# Designing a minibinder for a cricket WKF domain

The site on this WKF domain-containing protein from Gryllus longicercus posed a problem of mixed chemistry. Its largely helical surface interleaved lysines and arginines with small polar groups and a few hydrophobic side chains. A binder had to cover the nonpolar carbon while leaving the charged and polar groups either paired or in water. Every structure and every effect on binding described here came from computation, and none was measured.

Target sequence, possibly one domain of the protein: MKTKKAENVDCDEKVKKRKKVKNVSVKNNVTIQLKSDTNKMRAEKYLMKWHEDRNHWKFEKTLQIWLIKHMFKSSQVSEETFQIFLEYMSASKGQVFQRIKDVCQNIVQSANQWTEQKEAGLSEEEITLKYPDLQQIHDEKYLRARRLLQSLDDTAIKT

Starting 64-residue minibinder: QPLSDEEIDAMLEEDVEDLLWFGVNDPEELFEELKRSVGPGPSKERIRRMREIIRRARARHAAQ

This is the structural model for those sequences.
Amino acid sequence: MKTKKAENVDCDEKVKKRKKVKNVSVKNNVTIQLKSDTNKMRAEKYLMKWHEDRNHWKFEKTLQIWLIKHMFKSSQVSEETFQIFLEYMSASKGQVFQRIKDVCQNIVQSANQWTEQKEAGLSEEEITLKYPDLQQIHDEKYLRARRLLQSLDDTAIKT
Amino acid sequence: QPLSDEEIDAMLEEDVEDLLWFGVNDPEELFEELKRSVGPGPSKERIRRMREIIRRARARHAAQ
């Protein structure tokens, strides 16, 4: 049975590169780098404007989605920006609230399952073989997911 | 510091992939979101490139 490889939850997973087309390789490298830096800067400005200059802020769904995908890595979303993101999400009451909560809960559940197998004595290779769909969650990603869940729960209590 | 055409294209390509990942599939809704990314009054050529970006991204997404 072919396993249904669901969408990679690890969006920073580097695909094993095969021979790339050389006639566009330079432009592709520049485009890839510009794309990453451009949206990172846009997302930072989006949150800073929301936080400091709300009169000039407007909702942009693409930047909200970008933040949801990248908030777990400090190389993409700095600690300062992450703190503002927590405030931003706590002030938001839209349908995205449940989507973020689900993403963070799945991360926490995956980390807990991995820890349970390690405590049962399995090596990382044995865990991967036994649970091919289970992913190891880096500490930073786990902690940010937990922090976001706590922030969302605190907001629900206060509202 | 204005974005080059290459930077704008790269930004919009990522935006549409993110929108598709999030479940926004309607071509008209995708186009409206990209208009927010580029700001008011895009040129006819920018609009044409945006439509092509959407078309290509939707085709890639459907093939997965």
């Amino acid at each position: 049975m072919k396993t249904k490889k669901a969408e990679n939850v690890d969006c920073d997973e580097k695909v094993k590169k095969r021979k790339k087309v050389k006639n566009v390789s330079v432009k592709n490298n520049v485009t890839i780098q510009l794309k990453s830096d451009t949206n990172k800067m846009r997302a930072e400005k989006y949150l800073m404007k929301w936080h400091e200059d709300r009169n000039h802020w407007k909702f942009e769904k693409t930047l909200q989605i970008w933040l949801i995908k990248h908030m777990f890595k400090s190389s993409q979303v700095s600690e300062e920006t992450f703190q503002i993101f927590l405030e931003y999400m706590s002030a938001s009451k839209g349908q995205v609230f449940q989507r973020i909560k689900d993403v963070c809960q799945n991360i926490v559940q995956s980390a807990n399952q991995w820890t349970e197998q390690k405590e049962a004595g399995l090596s990382e290779e044995e865990i991967t073989l036994k649970y091919p769909d289970l992913q190891q969650i880096h500490d930073e990603k786990y902690l940010r997911a937990r922090r976001l869940l706590q922030s969302l729960d605190d907001t629900a209590i206060k509202t | 510091q204005p974005l080059s055409d290459e930077e704008i294209d790269a930004m919009l390509e990522e935006d549409v992939e993110d929108l598709l990942w999030f479940g926004v599939n309607d071509p008209e809704e995708l186009f409206e979101e990209l208009k927010r990314s580029v700001g008011p009054g895009p040129s006819k050529e920018r609009i044409r490139r945006m439509r092509e970006i959407i078309r290509r991204a939707r085709a890639r997404h459907a093939a997965q």

In the starting model, binder helix 1 ran from target K35 past T62, I65 and K69 to R99, while helix 2 met target K61. All substitutions were in the binder, and each variant was built on and compared with the best design so far.

## The binder's ends and the middle of helix 1

L3→F gave a predicted loss. Binder L3, in the opening loop, had only grazed target T38. The phenylalanine variant could not be placed reliably on the target, an effect that so faint a contact did not explain.

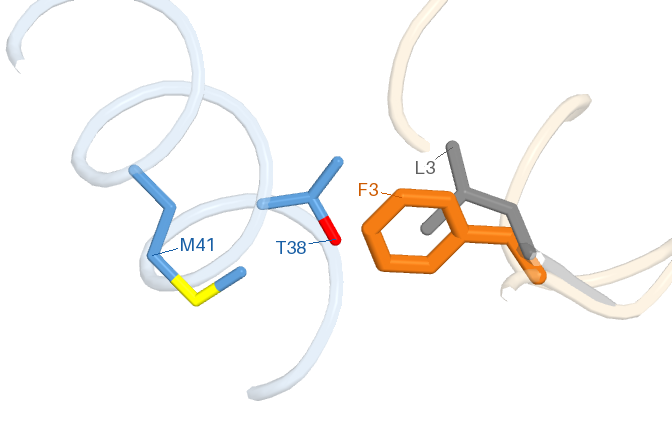
L3→F overlaid on the earlier pose near target T38 and M41, with the old side chain gray, the new one orange and target residues blue. Dashes in these pictures mark polar contacts in a single prediction; a bond that most other predictions lack is treated as absent in the text.

E14→N with Q64→F was expected to reduce affinity, and left the binding mode uncertain. Binder E14 had hydrogen-bonded to target W66, whereas the binder's terminal Q64 had no lasting contact. The shorter asparagine may have missed the tryptophan, although the two substitutions were not separated.

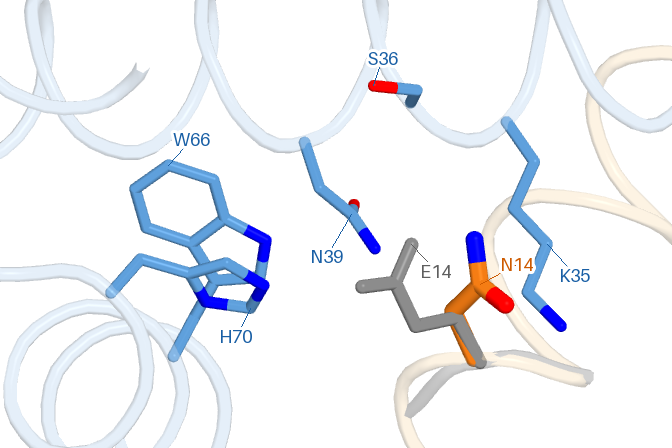
E14→N overlaid on the earlier pose, with target K35, N39, W66 and H70.

D15→W made the binder much less likely to bind, by the model. The small aspartate had rested against target T62, and no dependable complex emerged with tryptophan. The indole was probably too bulky for this spot.

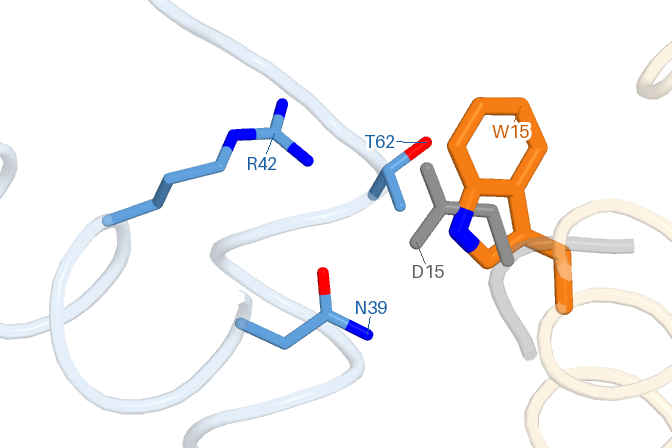
D15→W beside target N39, R42 and T62.

Pairing L19→I with E33→Y produced a large predicted loss. Binder L19 had lain against target K61 and T62, and E33, on helix 2, against K61. With no trustworthy pose, either the altered branching or the exchange of an acid for a ring could have been responsible.

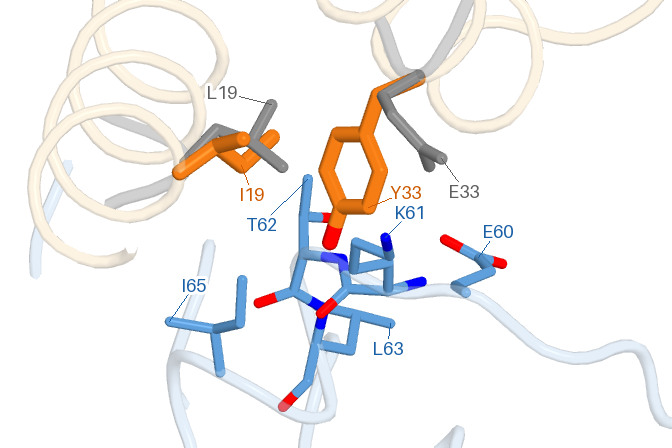
L19→I and E33→Y overlaid on the earlier pose, with target K61, T62 and I65.

L19→V with R36→H was also expected to reduce affinity, with the placement again unresolved. Binder R36 had made no steady contact, so suspicion fell on position 19. Valine and isoleucine both branch next to the backbone, which suits a helix less well and may have spoiled the fit against target T62, but neither was tried alone.

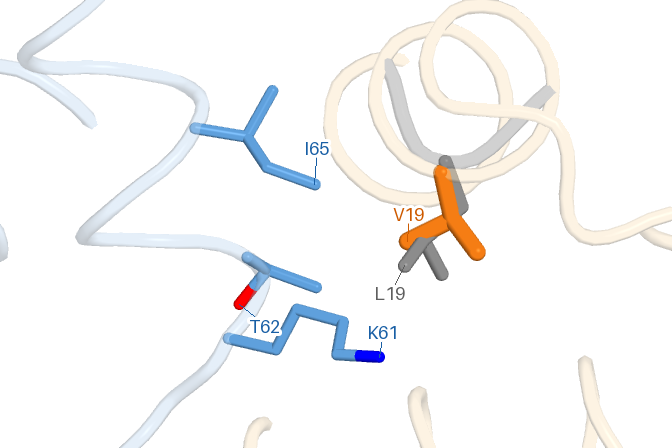
L19→V overlaid on the earlier pose, with target K61, T62 and I65.

## Around target K61, K69 and R99

F22→Y with V24→I brought a large predicted gain and became the best design so far. Binder Y22 kept the phenylalanine's contacts with target I65 and R99, gave up V96, and added a backbone hydrogen bond with R99. In the adjoining loop, binder I24 brushed target K61 and I65, where valine had brushed only K61.

The pose also shifted: binder E33 formed a salt bridge with target K61, while binder D18 left target I65 and binder L19 left K61. A ring with a polar tip plausibly suited this partly charged patch, though the credit belonged to the pair.

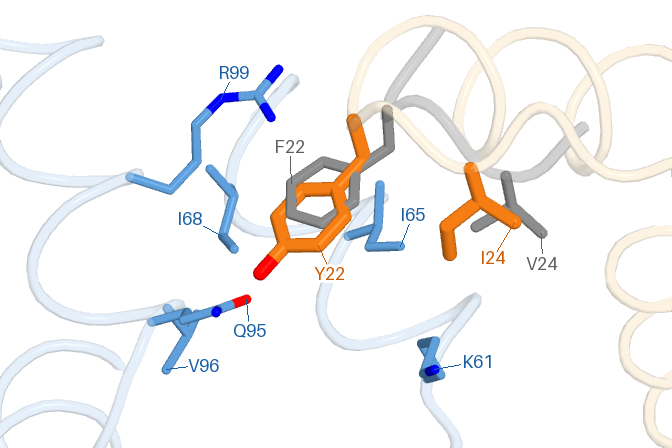
F22→Y and V24→I among target K61, I65, V96 and R99.

D18→N was expected to enhance affinity and was carried forward. On helix 1, a salt bridge to target K69 became a neutral hydrogen bond, and binder M11 gained a backbone hydrogen bond with target N39. An amide costs less than a carboxylate to remove from water, which may have outweighed the lost charge pairing.

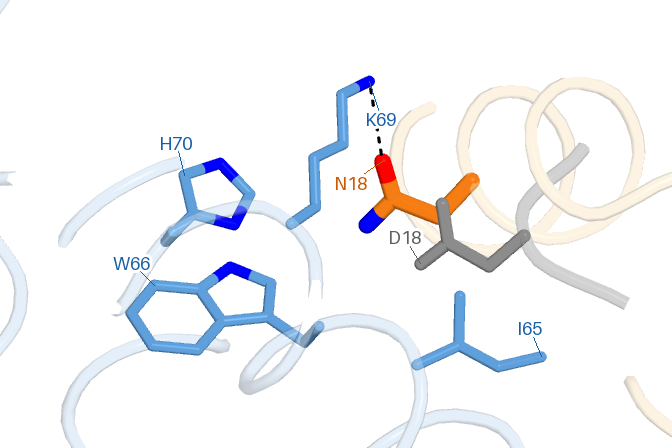
D18→N with target I65, W66, K69 and H70.

A large predicted loss followed E33→D. Binder E33 had lain along target K61, and the aspartate variant found no convincing placement. Since the charge was unchanged, the glutamate's extra reach probably mattered.

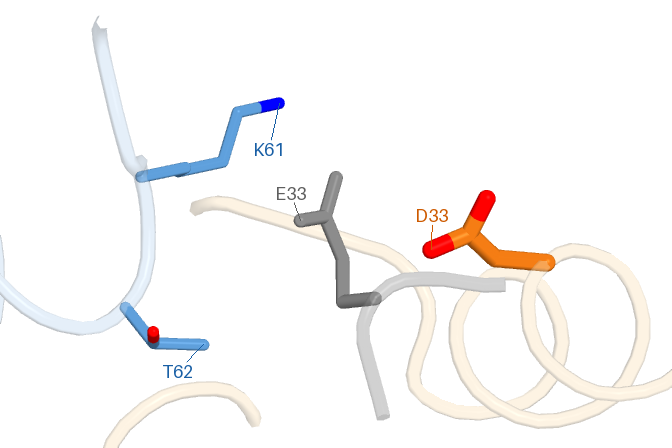
E33→D overlaid on the earlier pose, with target K61 and T62.

With N18→Q, the model made binding far less likely and offered no reliable complex. Binder N18 had hydrogen-bonded to target K69. Glutamine carried the same amide one carbon farther out, suggesting that this position needed a short side chain.

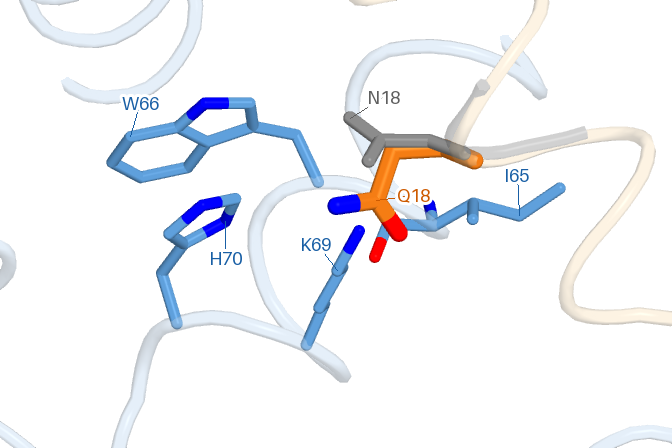
N18→Q overlaid on the earlier pose, with target I65, W66, K69 and H70.

E29→W was expected to reduce affinity sharply. Binder E29, on helix 2, had begun in a salt bridge with target K61 but by now only skimmed it. That contact hardly explained the uncertain pose with tryptophan, although added bulk or lost charge could have contributed.

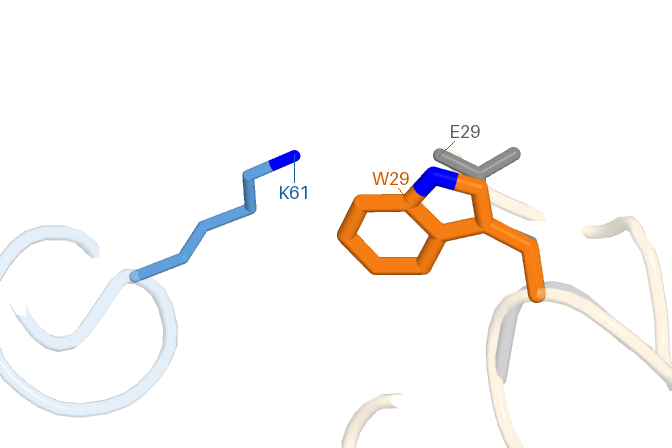
E29→W overlaid on the earlier pose beside target K61.

## Along helix 1 and the contact with target T62

D15→N with L19→M yielded a predicted gain, making this the best design so far. Binder D15 had by then acquired a hydrogen bond to target N39 and a salt bridge with R42. Asparagine gave up the salt bridge but kept the N39 bond and the contact with target T62, which binder M19 touched as leucine had.

As the pose moved, binder Y22 settled against target K61 and binder S37 hydrogen-bonded to target T62. A neutral amide and a flexible, unbranched methionine may together have allowed better seating.

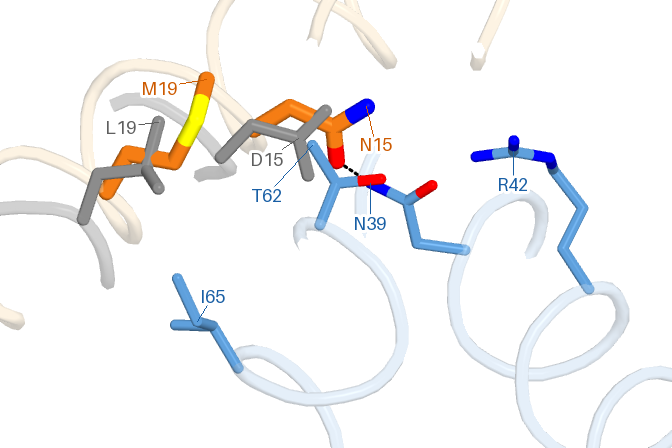
D15→N and L19→M with target N39, R42, T62 and I65.

L3→M with E7→R left predicted affinity essentially unchanged and was not kept. Binder M3 grazed target T38 just as leucine had. Binder R7, early in helix 1, lay against target L34 more fully than glutamate had, but this peripheral contact seemed to add little.

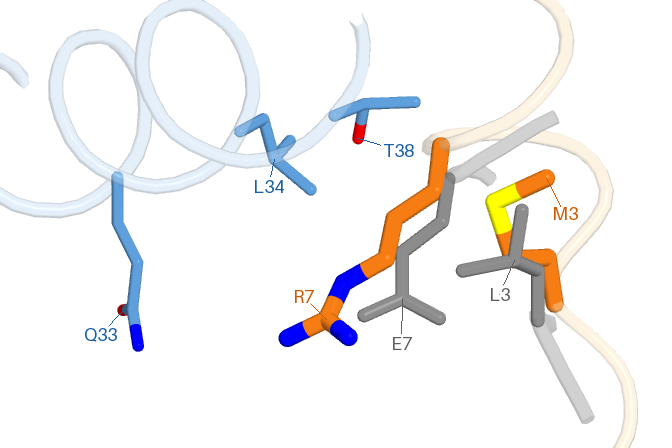
L3→M and E7→R near target Q33, L34 and T38.

Combining N18→M and Y22→R caused a large predicted loss, with no credible pose. The variant removed both the amide bonded to target K69 and the ring lying against target K61, I65 and R99. It also put a positive charge near basic residues, so several causes were plausible.

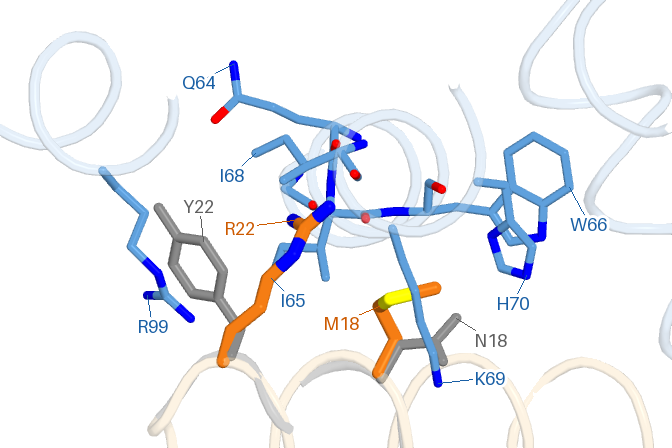
N18→M and Y22→R overlaid on the earlier pose, with target K61, I65, K69 and R99.

After E13→L with N15→V, the binder was about as likely to bind, by the model, and neither substitution was retained. Binder L13 lost the glutamate's salt bridge to target K35, and V15 kept touching target T62 but lost the N39 hydrogen bond.

In the shifted pose, binder E29 and E33 formed salt bridges with target K61, and binder E7 met target T31. Binder W21 and Y22 lost contact with target I65 and K61, respectively. These changes may have offset one another.

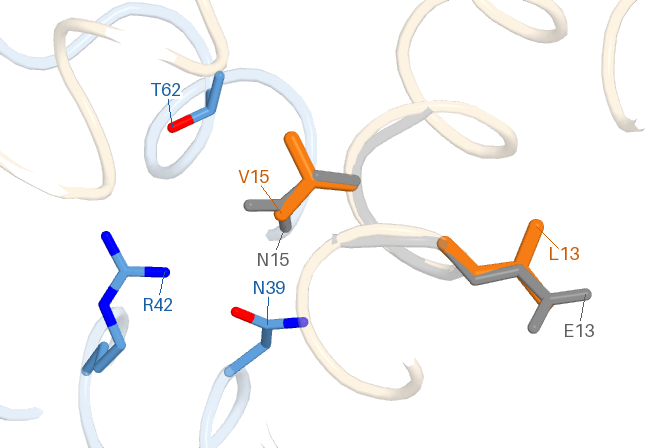
E13→L and N15→V with the old binder overlaid on the new pose, showing target N39, R42 and T62.

E7→V with A10→Q gave neither a predicted gain nor a loss, and was set aside. Binder position 7 traded a glancing touch on target L34 for one on T38, and Q10 lay against target K35 as alanine had. Binder Y22 slipped off target K61 without evident cost. This end of helix 1 appeared tolerant.

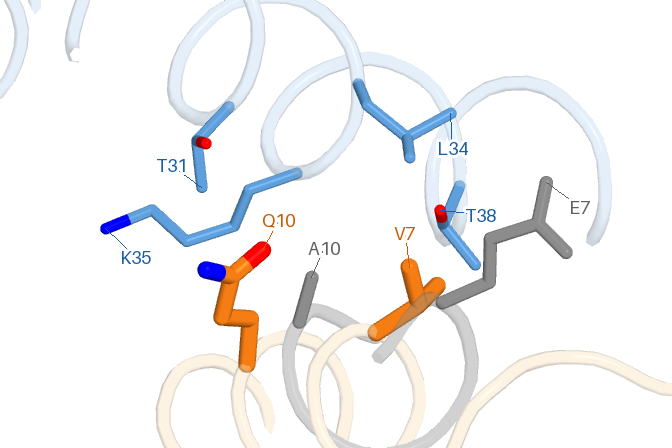
E7→V and A10→Q near target T31, L34, K35 and T38.

M11→W with E33→D was expected to reduce affinity greatly, and the complex became uncertain. Binder M11 had fitted against target T38 and R42, with a backbone hydrogen bond to N39, while E33 had met target K61. Because E33→D alone had already caused a large predicted loss, the tryptophan's effect could not be judged.

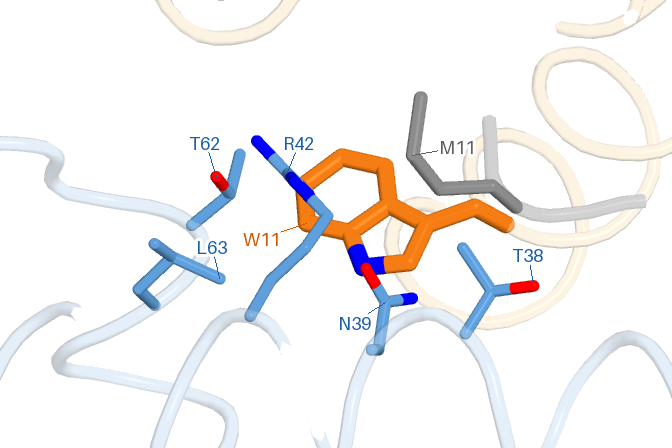
M11→W overlaid on the earlier pose, with target T38, N39, R42 and T62.

S37→A made no appreciable difference to predicted affinity, so serine stayed. On helix 2, the hydrogen bond to target T62 gave way to light touches on target R42, E60 and T62, while binder M19 gained contact with target I65. The hydroxyl appeared dispensable.

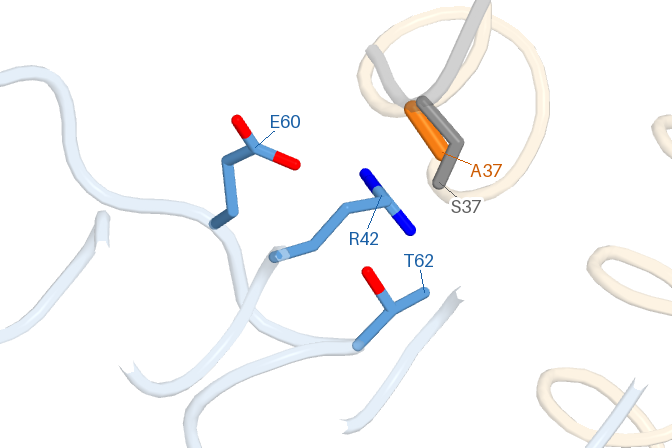
S37→A beside target R42, E60 and T62.

## The whole interface

The best design overall carried D15→N, D18→N, L19→M, F22→Y and V24→I. Its interface was modelled with confidence, and it showed a large predicted gain over the start.

Final sequence: QPLSDEEIDAMLEENVENMLWYGINDPEELFEELKRSVGPGPSKERIRRMREIIRRARARHAAQ

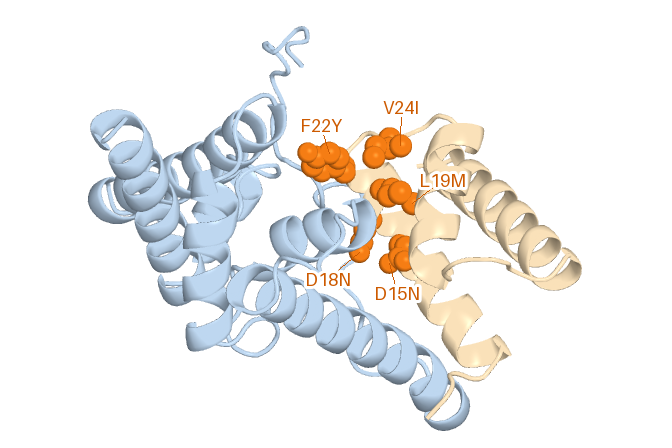
The final complex, with the target pale blue, the binder pale orange and side chains that differ from the start as orange spheres.

The predictions favored an interface carried by binder helix 1. Its aromatic end placed W21 against target I65, I68 and K69, and Y22 against target K61, I65 and R99, with I24 alongside. Binder position 18 did best with a short neutral amide facing target K69. Near target N39 and T62, the model favored a compact residue at binder position 15, asparagine or valine, together with methionine at 19. Binder M11 and E14 anchored the stretch by target N39 and W66, though neither was varied alone. On helix 2, glutamate at 33 was preferred against target K61, while binder positions 7, 10, 13 and 37 tolerated the changes tried.

The predictions argued against tryptophan at binder positions 15 and 29, phenylalanine at 3, a longer side chain at 18 and a shorter acid at 33. On paired evidence only, they also disfavored isoleucine or valine at 19, asparagine at 14 and arginine at 22. Although the site was rich in positive charge, side-chain length and shape appeared to count for more than keeping every salt bridge.